Target: Bacteriocin-protection, YdeI or OmpD-Associated, from Actinomycetes.

Target sequence: MNEITARNAAEWEAWLAAHHDTTKEVWIRTAKKHSGIESIRPDEATEVALCFGWIDSHRRRVDETWFLQRYSPRRKGSHWSAANLTLAAQLIAAGRMRPAGLAEFTRAR

Starting nanobody, numbered sequentially along the chain: QVQLQESGGGLVQPGGSLRLSCAASGFTDDDNVESWVRQAPGEGREWVSSIWVDNGTKYYADSVKGRFTIARDNVKNTLYLLMDSLKSDDTAVYYCARLDLEYLKRSWGQGTQVTVSS

Modelled complex:
């Protein structure tokens, strides 16, 4: 099981830039909001993942402080939720969508 | 070299309506995404709506859904934003933007001011 930490969106984005096209999955070890520990928030992580054509899925409890959030590349032909289509349009308008994410969005429409 | 020019902004009372236009000039094709983005004083840019030009698929921010309509005239190469039921929170400079999907190149207009005030 591939596991990483990311304190913020910049660290997660750097990991994706280096690995998004060669890695099949990763789990982000994420601190629960009330822990006080600096850790990327799930909504923020999902937004960055979408820019690279990746998607969140399973979440796994570790203990009272930590959980694991799974991310992987979207599979060819996978269904897009209305929320993810809207988020993709927003990211495109903001200039944040990477070529890999744009390719996946173009394929889905 | 695509140039974008917005028009149609102005002062309007709450509950009123406006139509914004964004004329595109230069060489264009239909493999692009066109968007409206707004910026209120002292705030970052907020996405409003987008249209995928080749098939007409439209997307809206939750804050404007049901009140604003994005539309395009493919003959005139003009993007519209029809704004109804305007609220003071809609006061902003409205920009049109275009992303060319083949070259991943973005163009912006200069903006048009919309002010909603009683």

All structures and binding outcomes here were predicted, and none was checked by experiment.

## Design 1: W52Y/R106H

Predicted affinity after W52Y/R106H stood below that of the starting nanobody, which remained the running best. Binder W52 in CDR2 had rested against target F105 and R109, while binder R106 in CDR3 had hydrogen-bonded to the backbone of target I92 and A93. The variant could not be placed reliably. Histidine may have been too short to reach that backbone, but neither mutation was tested alone.

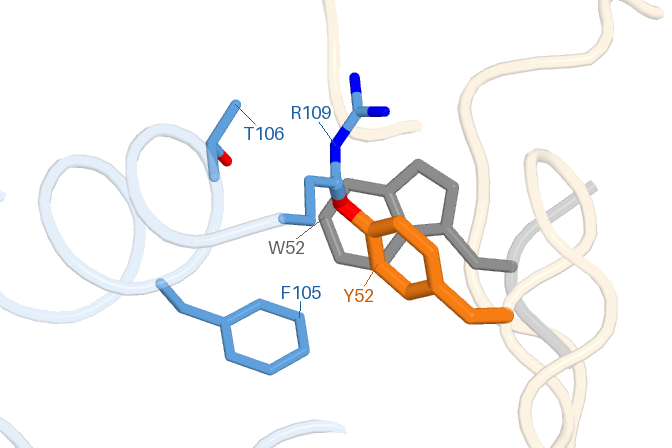
W52Y beside target F105, T106 and R109, with the old side chain in gray, the new one in orange and target residues in blue. Throughout, dashed lines are the polar contacts of just the one model drawn; a bond that most other predictions lack is treated as absent in the text.

## Design 2: S50E

S50E compromised predicted affinity and was dropped. Binder S50 in CDR2 had only grazed target A89 and A93, and with glutamate there the model found no dependable binding mode. A longer, charged side chain probably fitted poorly against these helical alanines, which offered nothing to balance its charge.

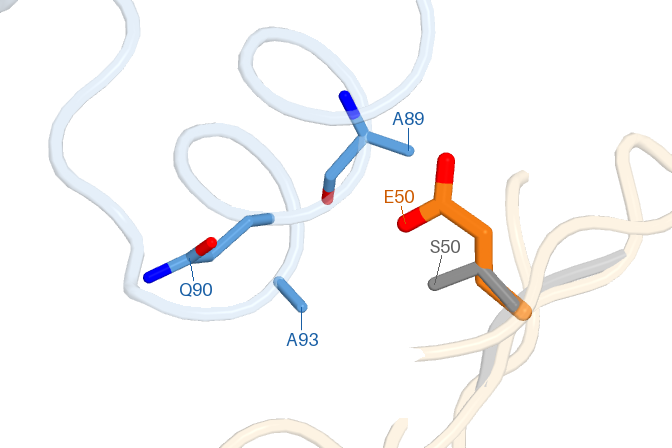
S50E overlaid on the earlier design's pose, with target A89, Q90 and A93.

## Design 3: L99D/L101I

Predicted affinity for the L99D/L101I variant went down, and neither mutation was kept. In CDR3, binder L99 had lightly touched target I92 and L102, and binder L101 had leaned on that same leucine. The variant's placement was uncertain. Putting a charge beside hydrophobic residues was a plausible cause, although the different branching of isoleucine could also have mattered.

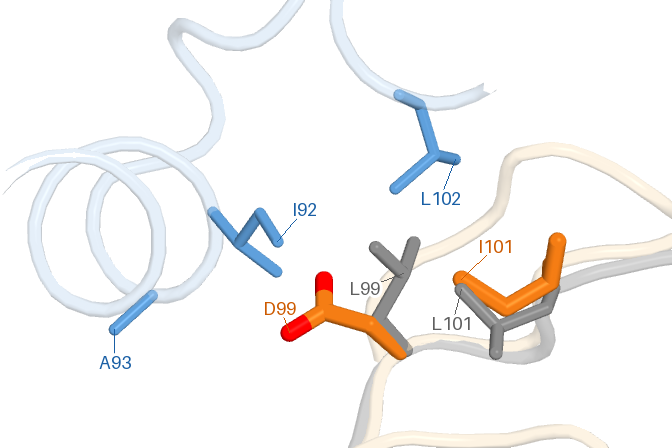
L99D/L101I overlaid on the earlier design's pose, with target I92, A93 and L102.

## Design 4: S50T

Introducing S50T increased the binder's predicted affinity and gave a new running best. Where serine had just brushed target A89 and A93, threonine packed against A89. Its extra methyl group likely filled a small gap beside the helix without the length or charge of glutamate.

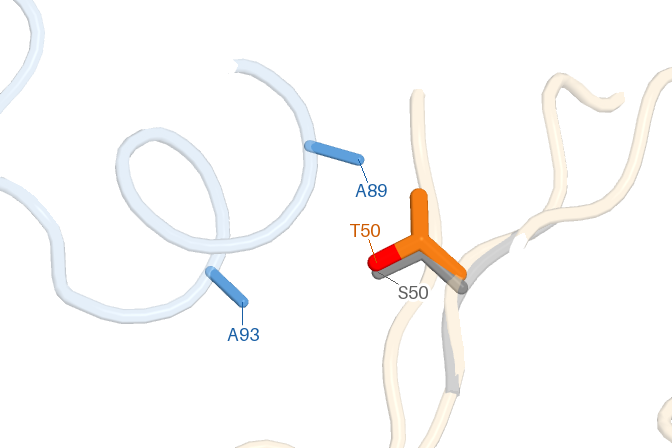
S50T with target A89 and A93.

## Design 5: D29S/W52F

With D29S/W52F, the modelled complex held about as well as before, and the pair was not adopted. Binder position 29 in CDR1 made no lasting target contact with either side chain. Binder F52 kept the tryptophan's packing against target F105 and R109 but lost target T106, while binder R106 gained a hydrogen bond to the backbone of target A93. The full bulk of tryptophan seemed dispensable.

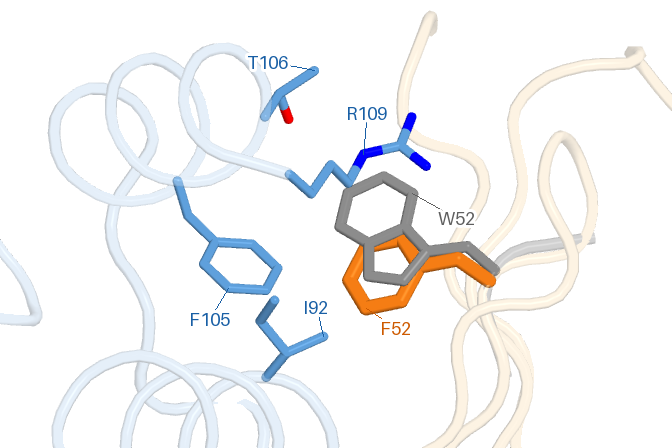
W52F with target I92, F105, T106 and R109.

## Design 6: N32A/W52V

Computed affinity after N32A/W52V stood above that of the running best, and both mutations were carried forward. Binder position 32 in CDR1 had no stable contact before or after. Binder V52 gave up target T106 but still met target F105 and R109, and binder D31 gained a salt bridge to that arginine. The smaller side chains may have let CDR1 approach it, though neither mutation could be credited separately.

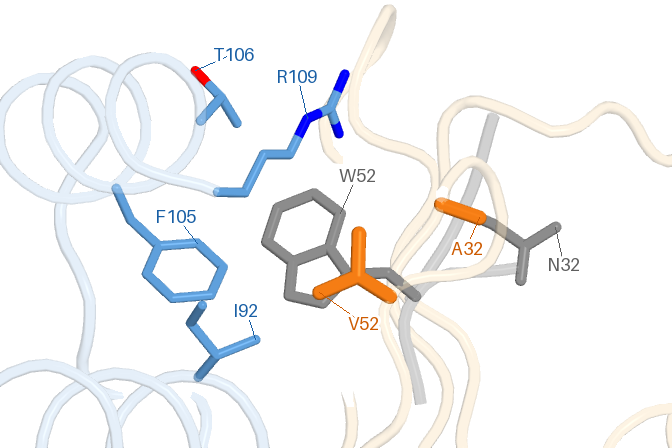
N32A/W52V with target I92, F105, T106 and R109.

## Design 7: D54P/T57Y

Predicted affinity was compromised by D54P/T57Y, so this CDR2 pair was set aside. Proline removed the salt bridge from binder D54 to target R109, while tyrosine packed against that arginine, which binder T57 had not steadily reached. Binder D31 also lost its bridge to the arginine, and binder Y59 came away from target T86. The new packing apparently did not offset those losses.

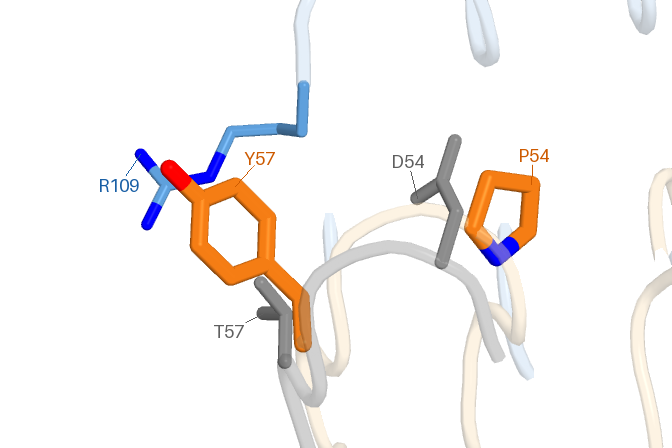
D54P/T57Y with target R109.

## Design 8: N55D

Predicted affinity for the N55D variant stayed about the same, and the running best was retained. Binder N55 in CDR2 had hydrogen-bonded to the backbone of target R109, whereas aspartate only skimmed that residue. The hydrogen bond appeared to matter little, and the added charge produced no salt bridge.

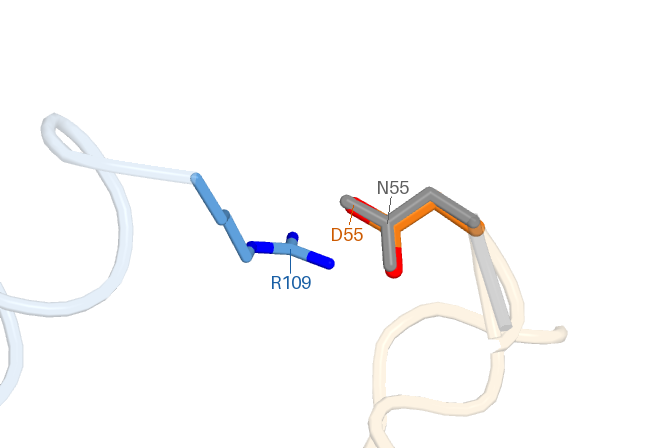
N55D with target R109.

## Design 9: V52F/N55D

Introducing V52F/N55D decreased the binder's predicted affinity, and the variant was discarded. Like valine, binder F52 lay against target F105 and R109. Binder D55 traded the asparagine's backbone hydrogen bond for a salt bridge to target R109, but binder D31 lost its own bridge and binder Y59 left target T86. Since N55D alone had been roughly neutral, phenylalanine seemed unfavorable in this setting, perhaps because it shifted neighboring contacts.

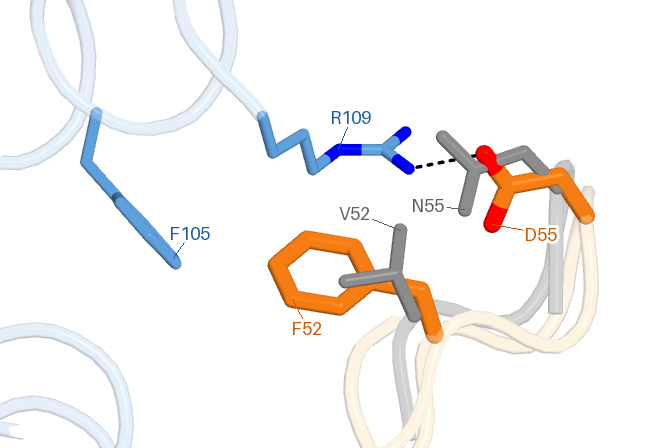
V52F/N55D with target F105 and R109.

## Design 10: V52F/T57Y

Owing to V52F/T57Y, the modelled complex weakened, and neither mutation was taken forward. Binder position 52 still contacted target F105 and R109, and binder position 57 had no consistent partner as threonine or tyrosine. The contacts did not explain the decline.

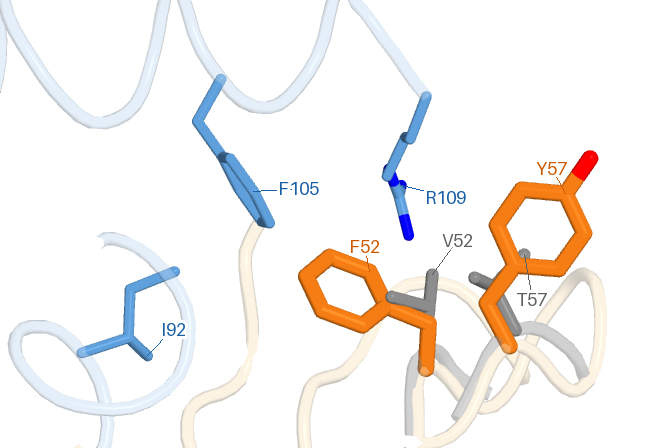
V52F/T57Y with target I92, F105 and R109.

## Design 11: N55D/T57Y

Expected affinity after N55D/T57Y stood roughly level with that of the running best, which stayed in place. At binder position 55, a salt bridge to target R109 replaced the backbone hydrogen bond, while binder D31 lost its bridge to the same arginine. Binder Y57, like the threonine before it, found no settled contact. One acid may simply have substituted for another.

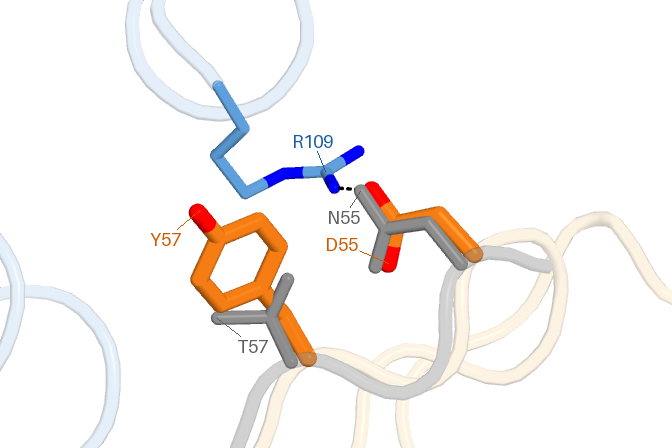
N55D/T57Y with target R109.

## Design 12: D31R/S35R

D31R/S35R severely compromised predicted affinity and was rejected. In CDR1, binder D31 had formed a salt bridge with target R109, and binder S35 had just reached target A93. No trustworthy pose emerged for the variant. Reversing the charge at position 31 could have repelled the target arginine, and a long, charged residue at 35 could have crowded the helix, but their effects were not separated.

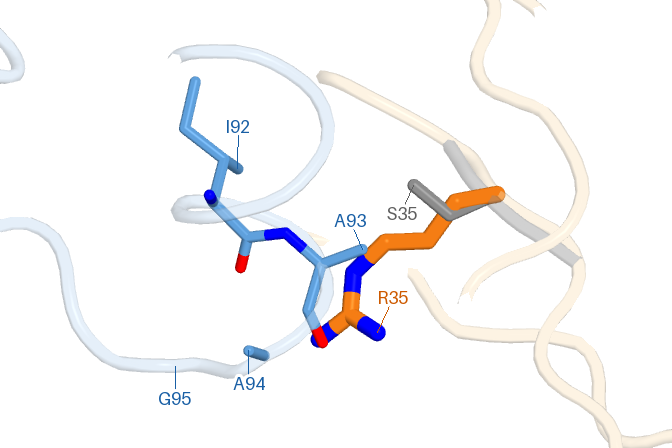
S35R overlaid on the earlier design's pose, with target I92, A93, A94 and G95.

## Design 13: V52F/D54P

Predicted affinity for the V52F/D54P variant went up, making it the running best. Binder F52 preserved the packing against target F105 and R109, and binder P54 made no persistent contact. The salt bridges from binder D54 and D31 to target R109 disappeared, while binder T50 gained a hydrogen bond to the backbone of target A89.

Both mutations had appeared in designs that fared worse, so their value seemed to depend on context. Proline restricts the backbone and may have shaped CDR2 to accommodate phenylalanine, although the contacts did not establish this.

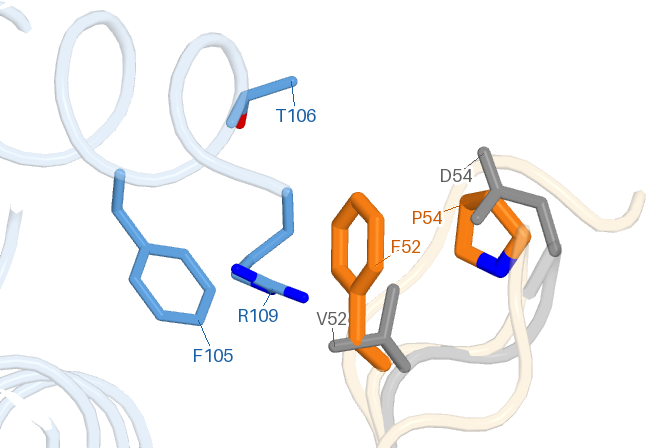
V52F/D54P with target F105, T106 and R109.

## Design 14: S35W

Introducing S35W left predicted affinity essentially unchanged, and serine was kept. Binder S35 by now sat against target A93, as did the tryptophan that replaced it. Binder F52 picked up target T106, but binder T50 lost its hydrogen bond to target A89, and these changes may have cancelled out. Tolerance of tryptophan suggested that size alone at position 35 did not explain design 12.

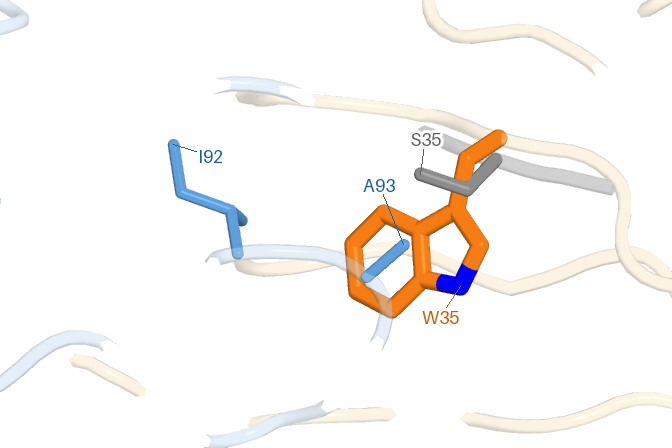
S35W with target I92 and A93.

## Design 15: N55D/T57Y

Owing to N55D/T57Y, the modelled complex strengthened, and both mutations joined the running best. Binder N55 and T57 had made only glancing contact with target R109. Now the aspartate formed a salt bridge with it and the tyrosine packed alongside, a suitable pairing for arginine's positive charge and flat guanidinium group.

The same pair had made little difference in design 11, before V52F/D54P. With binder positions 31 and 54 no longer bridging to the arginine, the new acid probably had less competition, and the altered loop may have positioned the tyrosine better.

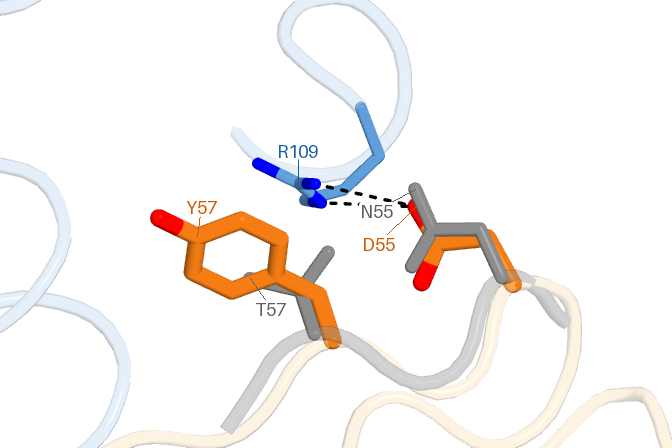
N55D/T57Y with target R109.

## Design 16: F52T/R106T

Predicted affinity after F52T/R106T stood below that of the running best, and the pair was dropped. Threonine at binder position 52 kept target F105 but lost target R109. At binder position 106, it gave up the arginine's hydrogen bonds to the backbone of target I92 and A93 and its packing against target G95. Hydrogen bonds from binder T50 to target A89 and from binder Y59 to target R109 also vanished. New packing between binder L99 and target I92 apparently could not compensate, and either mutation may have contributed.

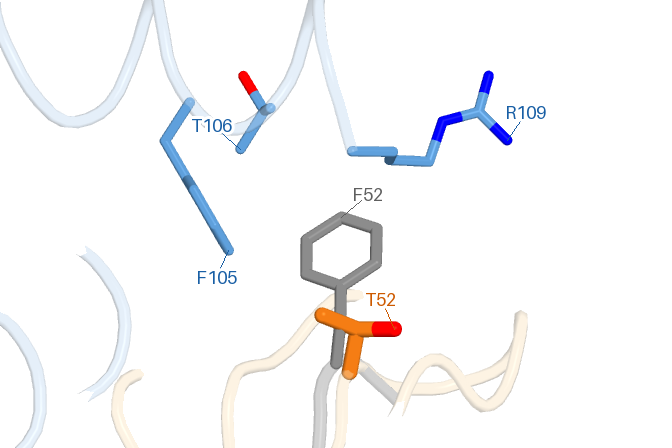
F52T with target F105, T106 and R109.

## Overall best and what the target favored

Design 15 was the overall best, differing from the start by N32A/S50T/W52F/D54P/N55D/T57Y. Its interface was modelled with confidence, and its predicted binding was far better than that of the starting nanobody.

Final sequence: QVQLQESGGGLVQPGGSLRLSCAASGFTDDDAVESWVRQAPGEGREWVSTIFVPDGYKYYADSVKGRFTIARDNVKNTLYLLMDSLKSDDTAVYYCARLDLEYLKRSWGQGTQVTVSS

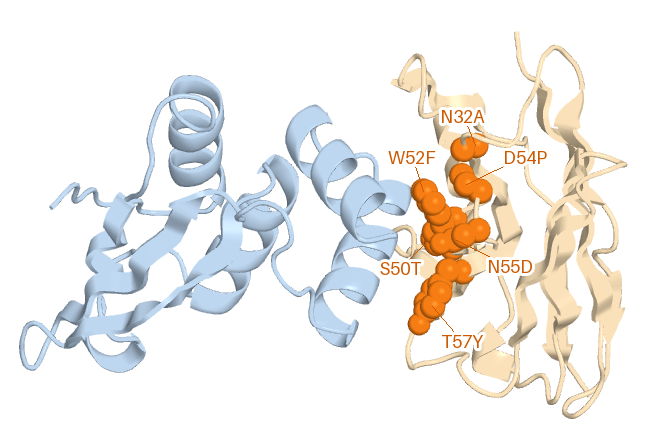
The whole final complex, with the target in pale blue, the binder in pale orange and side chains that differ from the start as orange spheres.

The predictions favored uncharged packing across the target's helices. Binder framework residue W47 covered target T86, A89, Q90 and A93, and binder Y59 covered target L85, A89 and F105. Binder V33, L99 and L104 met target I92, L102 and P99, respectively. Threonine was the best residue tried at binder position 50, beside target A89, while serine and tryptophan served about equally at binder position 35. A long hydrogen-bond donor, binder R106, reached the backbone of target I92 and A93, and both designs that replaced it fared worse, though each also changed position 52.

Around target F105 and R109, the predictions favored a hydrophobic residue at binder position 52, with the preferred size depending on its neighbors. The best combination placed F52 with P54 in the binder and surrounded target R109 with a salt bridge from binder D55, aromatic packing from binder Y57 and a hydrogen bond from binder Y59.

The predictions argued against glutamate at binder position 50 and, less certainly because they came in paired mutations, against aspartate at 99, arginine at 31 or 35, and threonine at 52. They also showed no benefit from adding an acid near target R109 when other binder acids already engaged it.